Q: What surface of the target does the binder cover? The target is a Phd/YefM family antitoxin from a type II toxin-antitoxin system of Cyanophyceae, possibly a single domain.

Target: MLSRDISYSEAEANLDQLLNQVYDESNIIVIKRENNKNIALISESELSSFLECVYLLRSPENAKRLFQSLE

Starting 90-residue minibinder: SKIDKIIDRMVKADNKFLDILEEGPQNASAEELIDMIYEAQSLIREAEGYPAIQKELKRLEKILLAILIANADKMRANGIPVDVEEFRNQ

Predicted starting complex, target first:
Amino acid sequence: MLSRDISYSEAEANLDQLLNQVYDESNIIVIKRENNKNIALISESELSSFLECVYLLRSPENAKRLFQSLE
Amino acid sequence: SKIDKIIDRMVKADNKFLDILEEGPQNASAEELIDMIYEAQSLIREAEGYPAIQKELKRLEKILLAILIANADKMRANGIPVDVEEFRNQ
């Protein structure tokens, strides 16, 4: 569930499993590479959901509309 | 109301995150990221009973932690102590 990192060599050796974990668990996993050229893996669906939510929640009015159906 | 106050704080956290994106996540300060992660964790606890709100807060927490993890080696090289493990068992 929480974000974590993984070395480049471990990611290379286990790529299919890594991709499945990112997708199935909705995790964000940071691949540590030389010269701090790190890559964060996030599923396309998780990224899209995040961007949509962040833009909608830019104002308290929109945020309250989105969540006030809970009342 | 309690839920309105939680939503207001959530909006503030999202706007701070948009500022981080605009400035470049690689330029974010460790103190700011850590403070935002703690705020997200606090809001998740306060939003008990509101799973839709908790879900979005957990997503924000994951992304902030990923940014911190991605920058941690650089921050440590610059003398800033970063302890990512303190966020694992929340």

A: It covers a largely hydrophobic helical stretch, including target Phe50, Val54, Leu57 and Phe67, and strands carrying Ser3, Ile28 and Val30. Binder helices 1 and 3 make the contacts. All structures and effects here are computed predictions, judged at the interface rather than measured.

Q: With the starting design as the reference, what does I63L do?

A: Binder Ile63, in helix 3, rests on target Ile28 and Phe50. Predicted binding is essentially unchanged. Leucine keeps both partners, so either shape seems to fit.

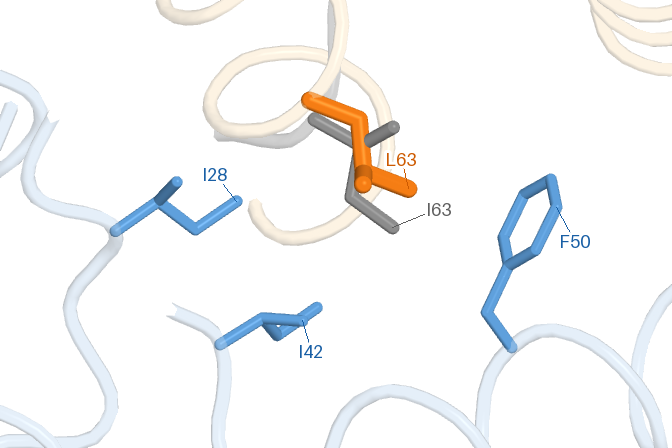
I63L, with the old side chain gray, the new one orange, and target Ile28, Ile42 and Phe50 blue. Throughout, dashed lines are the polar contacts of just the one model drawn; only those that persist from model to model count as bonds in the text.

Q: And D8N with A70L?

A: Binder Asp8 forms a salt bridge with target Lys64, and Ala70's backbone hydrogen-bonds to target Asn38. The predicted effect is neutral, so neither is kept. Leu70 adds contact with target Val30 and Ala40, perhaps offsetting the lost bridge.

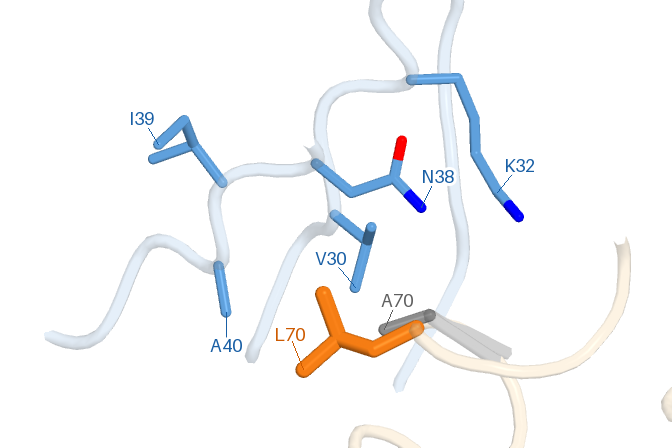
A70L beside target Val30, Asn38 and Ala40.

Q: What about I3K?

A: Ile3, in binder helix 1, only grazes target Glu71. The mutant is a better predicted binder and becomes the reference. Lys3 forms a salt bridge with Glu71, lies against target Phe67 and hydrogen-bonds to its backbone. A long, positive side chain probably suits this acidic spot.

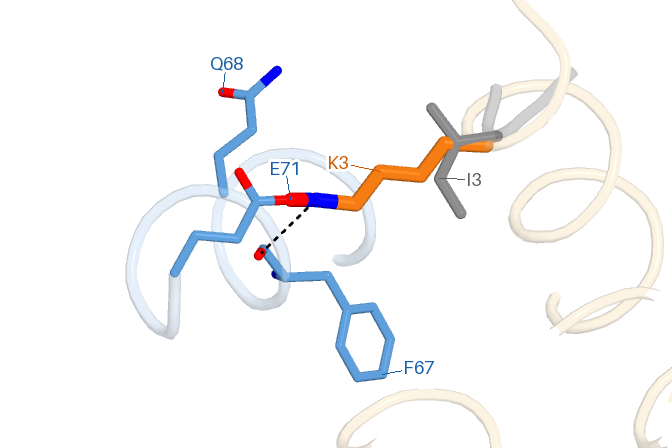
I3K beside target Phe67, Gln68 and Glu71.

Q: How does V11L fare?

A: Binder Val11 sits against target Ser59 and Pro60. Predicted binding is sharply reduced. Leucine reaches target Leu57, Pro60 and Ala63, but its extra bulk may disturb how helix 1 seats.

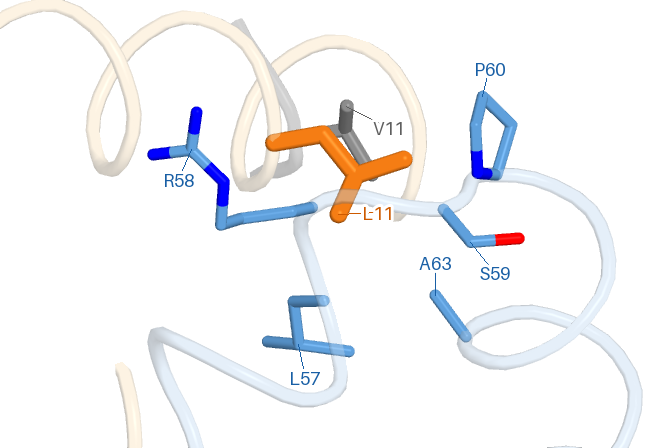
V11L beside target Leu57, Pro60 and Ala63.

Q: And D14L with E61D?

A: Binder Asp14 touches target Val54 and Leu57, while Glu61 touches target Leu2. The pair is inferior by the score. Leu14 trades Val54 for target Phe50, and the shorter Asp61 loses Leu2. Either substitution could be responsible.

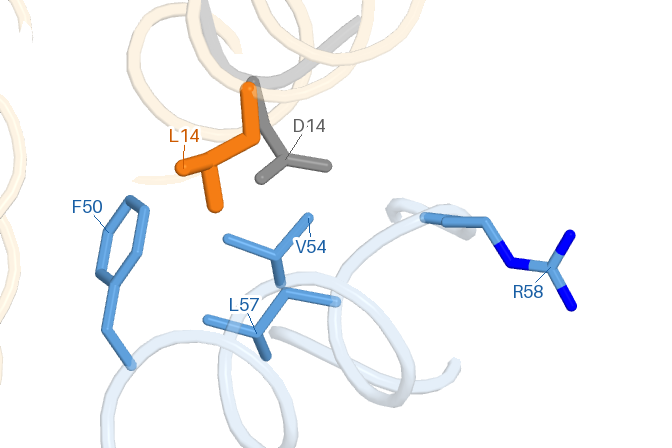
D14L beside target Phe50, Val54 and Leu57.

Q: What does A77D do?

A: Ala77, in binder helix 3, has no steady partner. The score stays about level, and alanine stays. Aspartate merely brushes target Asn36, probably too peripheral to matter.

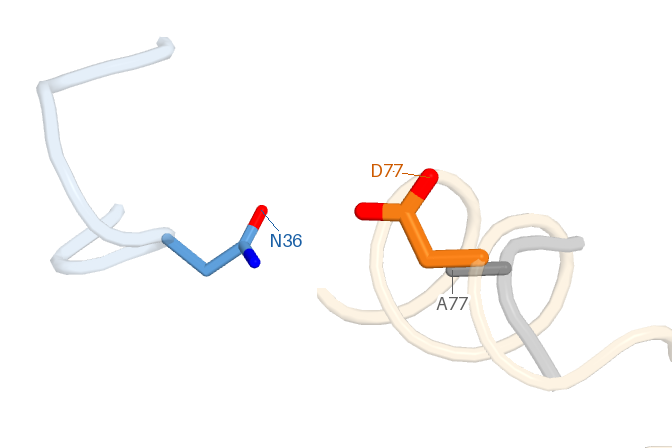
A77D beside target Asn36.

Q: What about D14L alone?

A: Binder Asp14 again starts against target Val54 and Leu57. The predicted effect is negative, even without E61D. Leucine again swaps Val54 for Phe50, and binder Glu56, Glu61 and Lys62 lose contacts, suggesting a shift in how helix 3 sits.

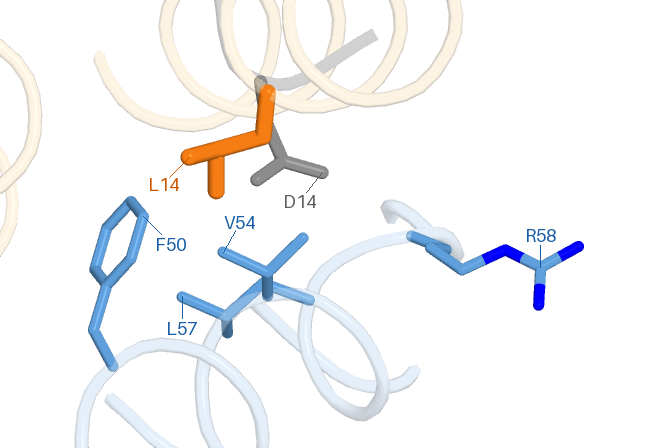
D14L with target Phe50, Val54, Leu57 and Arg58.

Q: And E56L with E61D?

A: In binder helix 3, Glu56 lies against target Cys53 and Phe67, and Glu61 against target Leu2. Predicted binding is improved, and both substitutions enter the reference. Leu56 meets target Phe50, Asp61 has no steady partner, and binder Arg59 gains hydrogen bonds to target Ser49 and the Glu46 backbone. Removing a charge from hydrophobic surroundings plausibly helps, though this mutant cannot separate the two substitutions.

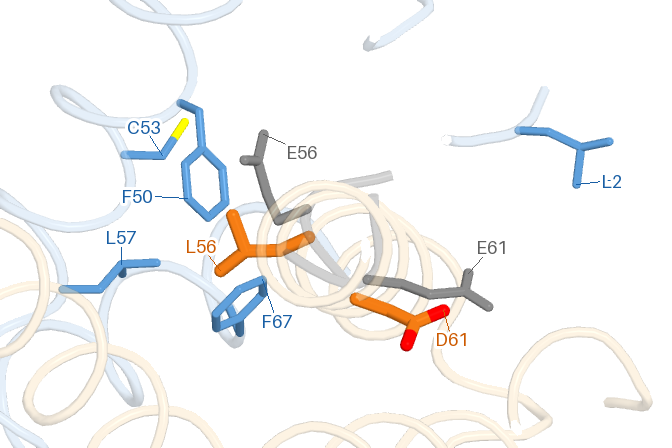
E56L and E61D with target Leu2, Phe50, Cys53 and Phe67.

Q: What happens with I7V?

A: Binder Ile7 nestles among target Ala63, Lys64 and Phe67. This is a much poorer predicted binder. Valine, one carbon smaller, no longer reaches Phe67 and probably leaves a gap.

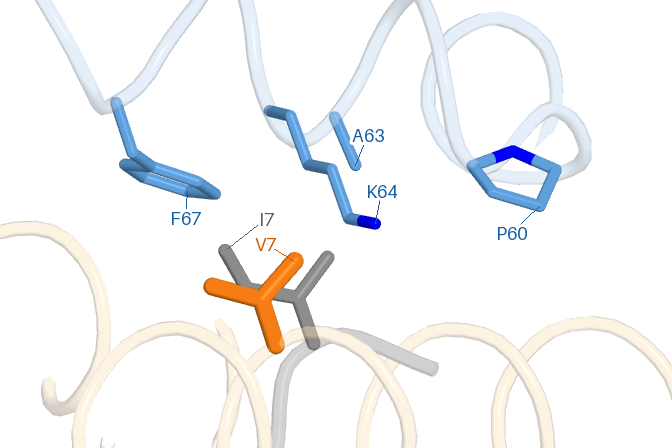
I7V beside target Ala63, Lys64 and Phe67.

Q: And M10R?

A: Binder Met10, a turn further along helix 1, also touches target Phe67. The predicted effect is strongly negative. Arginine keeps that contact, but binder Lys3 loses its hydrogen bond to the Phe67 backbone. The charge is probably costly in this nonpolar patch.

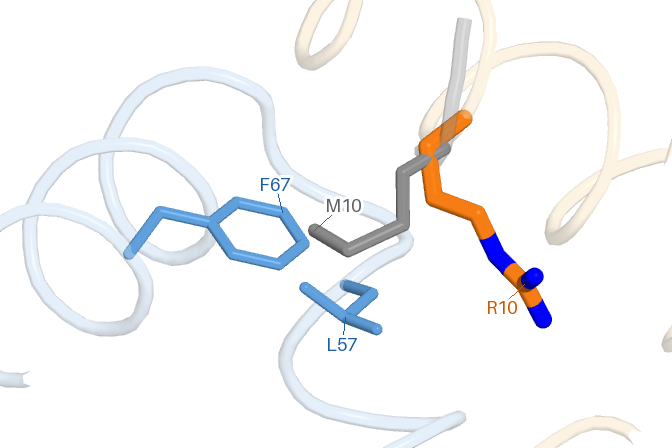
M10R beside target Leu57 and Phe67.

Q: What about L18A with R59Y?

A: Binder Leu18 touches target Val54 and Arg58. Binder Arg59 forms a salt bridge with target Glu46, hydrogen-bonds to Ser49 and leans on Phe50. The mutant is far inferior by the score. Ala18 loses Val54, while Tyr59 touches target Ile42, Glu46 and Phe50 without those polar bonds. Either loss might matter.

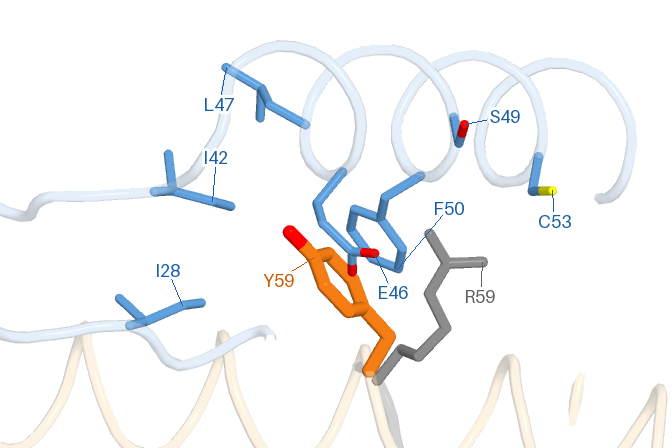
R59Y among target Ile42, Glu46, Ser49 and Phe50.

Q: How does R59F compare?

A: It replaces the same arginine facing target Glu46, Ser49 and Phe50. Predicted binding is about unchanged, and arginine stays. Phenylalanine rests on Glu46 and Phe50, so the polar bonds appear replaceable. That casts suspicion on L18A in the previous mutant, although tyrosine could behave differently from phenylalanine.

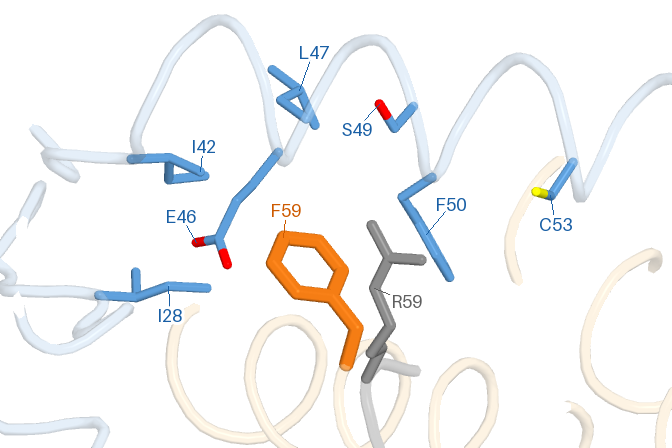
R59F among target Glu46, Ser49 and Phe50.

Q: And D14L on the current reference?

A: Here binder Asp14 touches only target Val54. The mutant is superior by the score and becomes the reference. Leucine now keeps Val54 and adds Leu57. Only Leu56 distinguishes this design from the earlier D14L and E61D mutant. Perhaps, with Leu56 occupying target Phe50, Leu14 settles into a more favorable position.

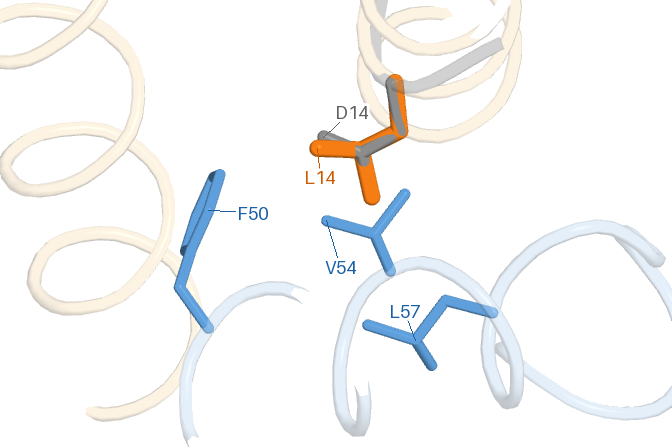
D14L with target Phe50, Val54 and Leu57.

Q: What do L18M and K74R do together?

A: Binder Leu18 now contacts target Val54, Tyr55 and Arg58, while Lys74 skims target Asn36. Predicted binding is reduced. Met18 loses Tyr55, Arg74 remains marginal, and binder Lys3 loses its salt bridge. A poorer fit at position 18 seems likely, but is not isolated.

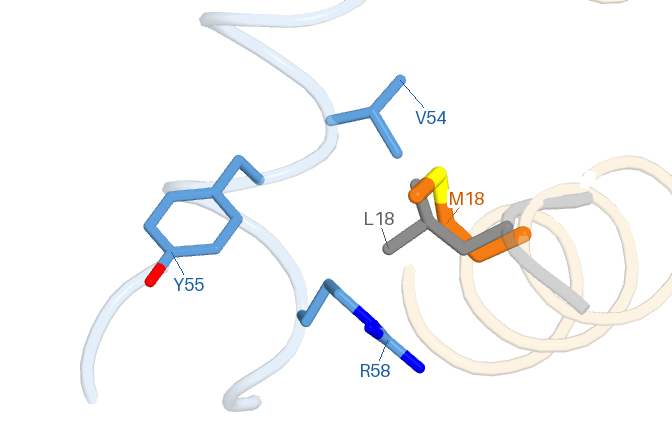
L18M beside target Val54, Tyr55 and Arg58.

Q: And G49D with K62R?

A: Gly49, in a binder loop, has no steady partner. Binder Lys62 touches target Ile28, hydrogen-bonds to the Ser26 backbone, and bonds through its own backbone to Ser3. The predicted effect is neutral, so the reference stands. Asp49 hardly reaches target Glu71, and Arg62 keeps only the Ser3 bond, suggesting that lysine's side-chain contacts are dispensable.

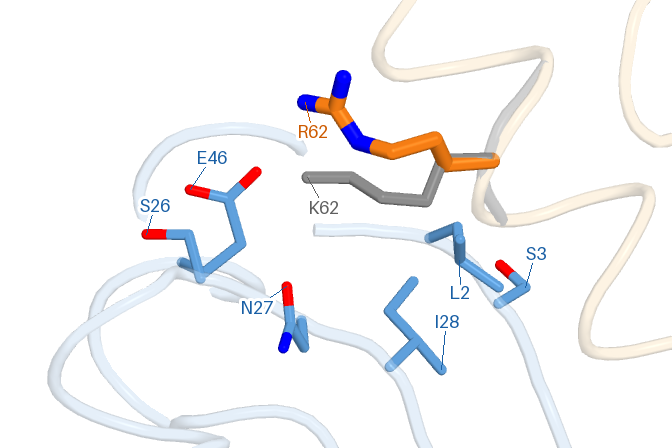
K62R beside target Ser3, Ser26 and Ile28.

Q: How about F17L?

A: Phe17, in binder helix 1, meets target Phe50. The mutant is a far poorer predicted binder. Leucine still touches Phe50, but binder Leu60 loses that residue and Leu18 loses target Tyr55. The broad aromatic ring may organize the surrounding packing.

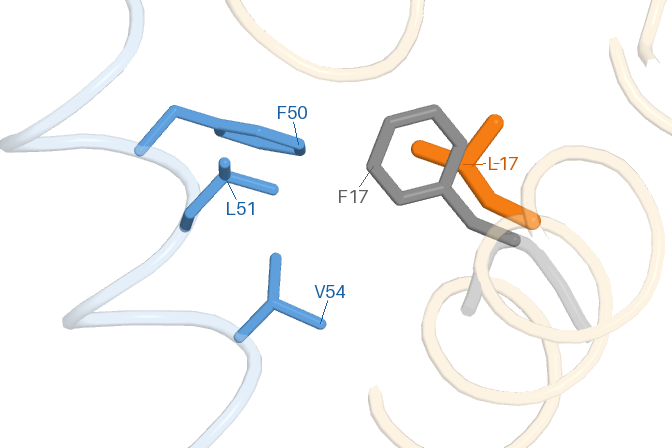
F17L beside target Phe50, Leu51 and Val54.

Q: And R88K?

A: Arg88, in binder helix 4, forms a salt bridge with target Asp5. Predicted binding is effectively unchanged, and arginine stays. Lysine preserves the bridge, so either positive side chain seems adequate.

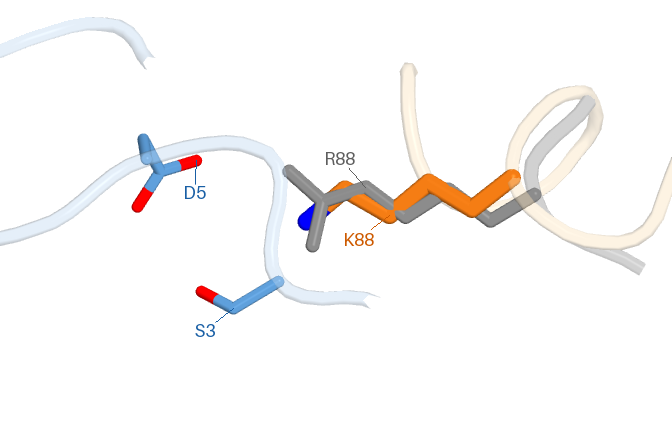
R88K beside target Ser3 and Asp5.

Q: Which design is best overall?

A: The one carrying I3K, D14L, E56L and E61D. It is a far better predicted binder than the start, with a confidently modelled interface.

Its sequence: SKKDKIIDRMVKALNKFLDILEEGPQNASAEELIDMIYEAQSLIREAEGYPAIQKLLKRLDKILLAILIANADKMRANGIPVDVEEFRNQ

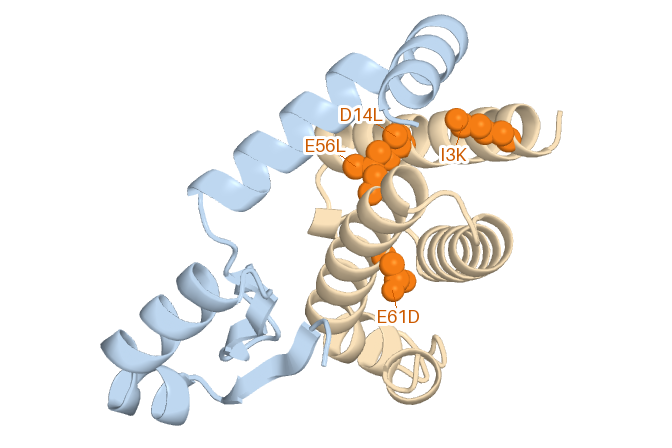
The final complex, with the target pale blue, the binder pale orange and the substituted side chains as orange spheres.

Q: What does this target want from a binder?

A: The predictions favor closely fitted hydrophobic side chains over the target's helices: binder Ile7 and Met10 against target Phe67, a compact Val11 against Pro60, Phe17 and Leu56 against Phe50, and probably Leu18 against Val54. Binder Leu14 helps only with Leu56 present, so a substitution can deserve another try once its surroundings change. At the edge, they favor Lys3 facing target Glu71.

Binder positions 59, 63 and 88 are more tolerant, accepting phenylalanine, leucine and lysine respectively. The predictions argue against shrinking position 7, putting arginine at 10, enlarging 11 or giving up the aromatic ring at 17.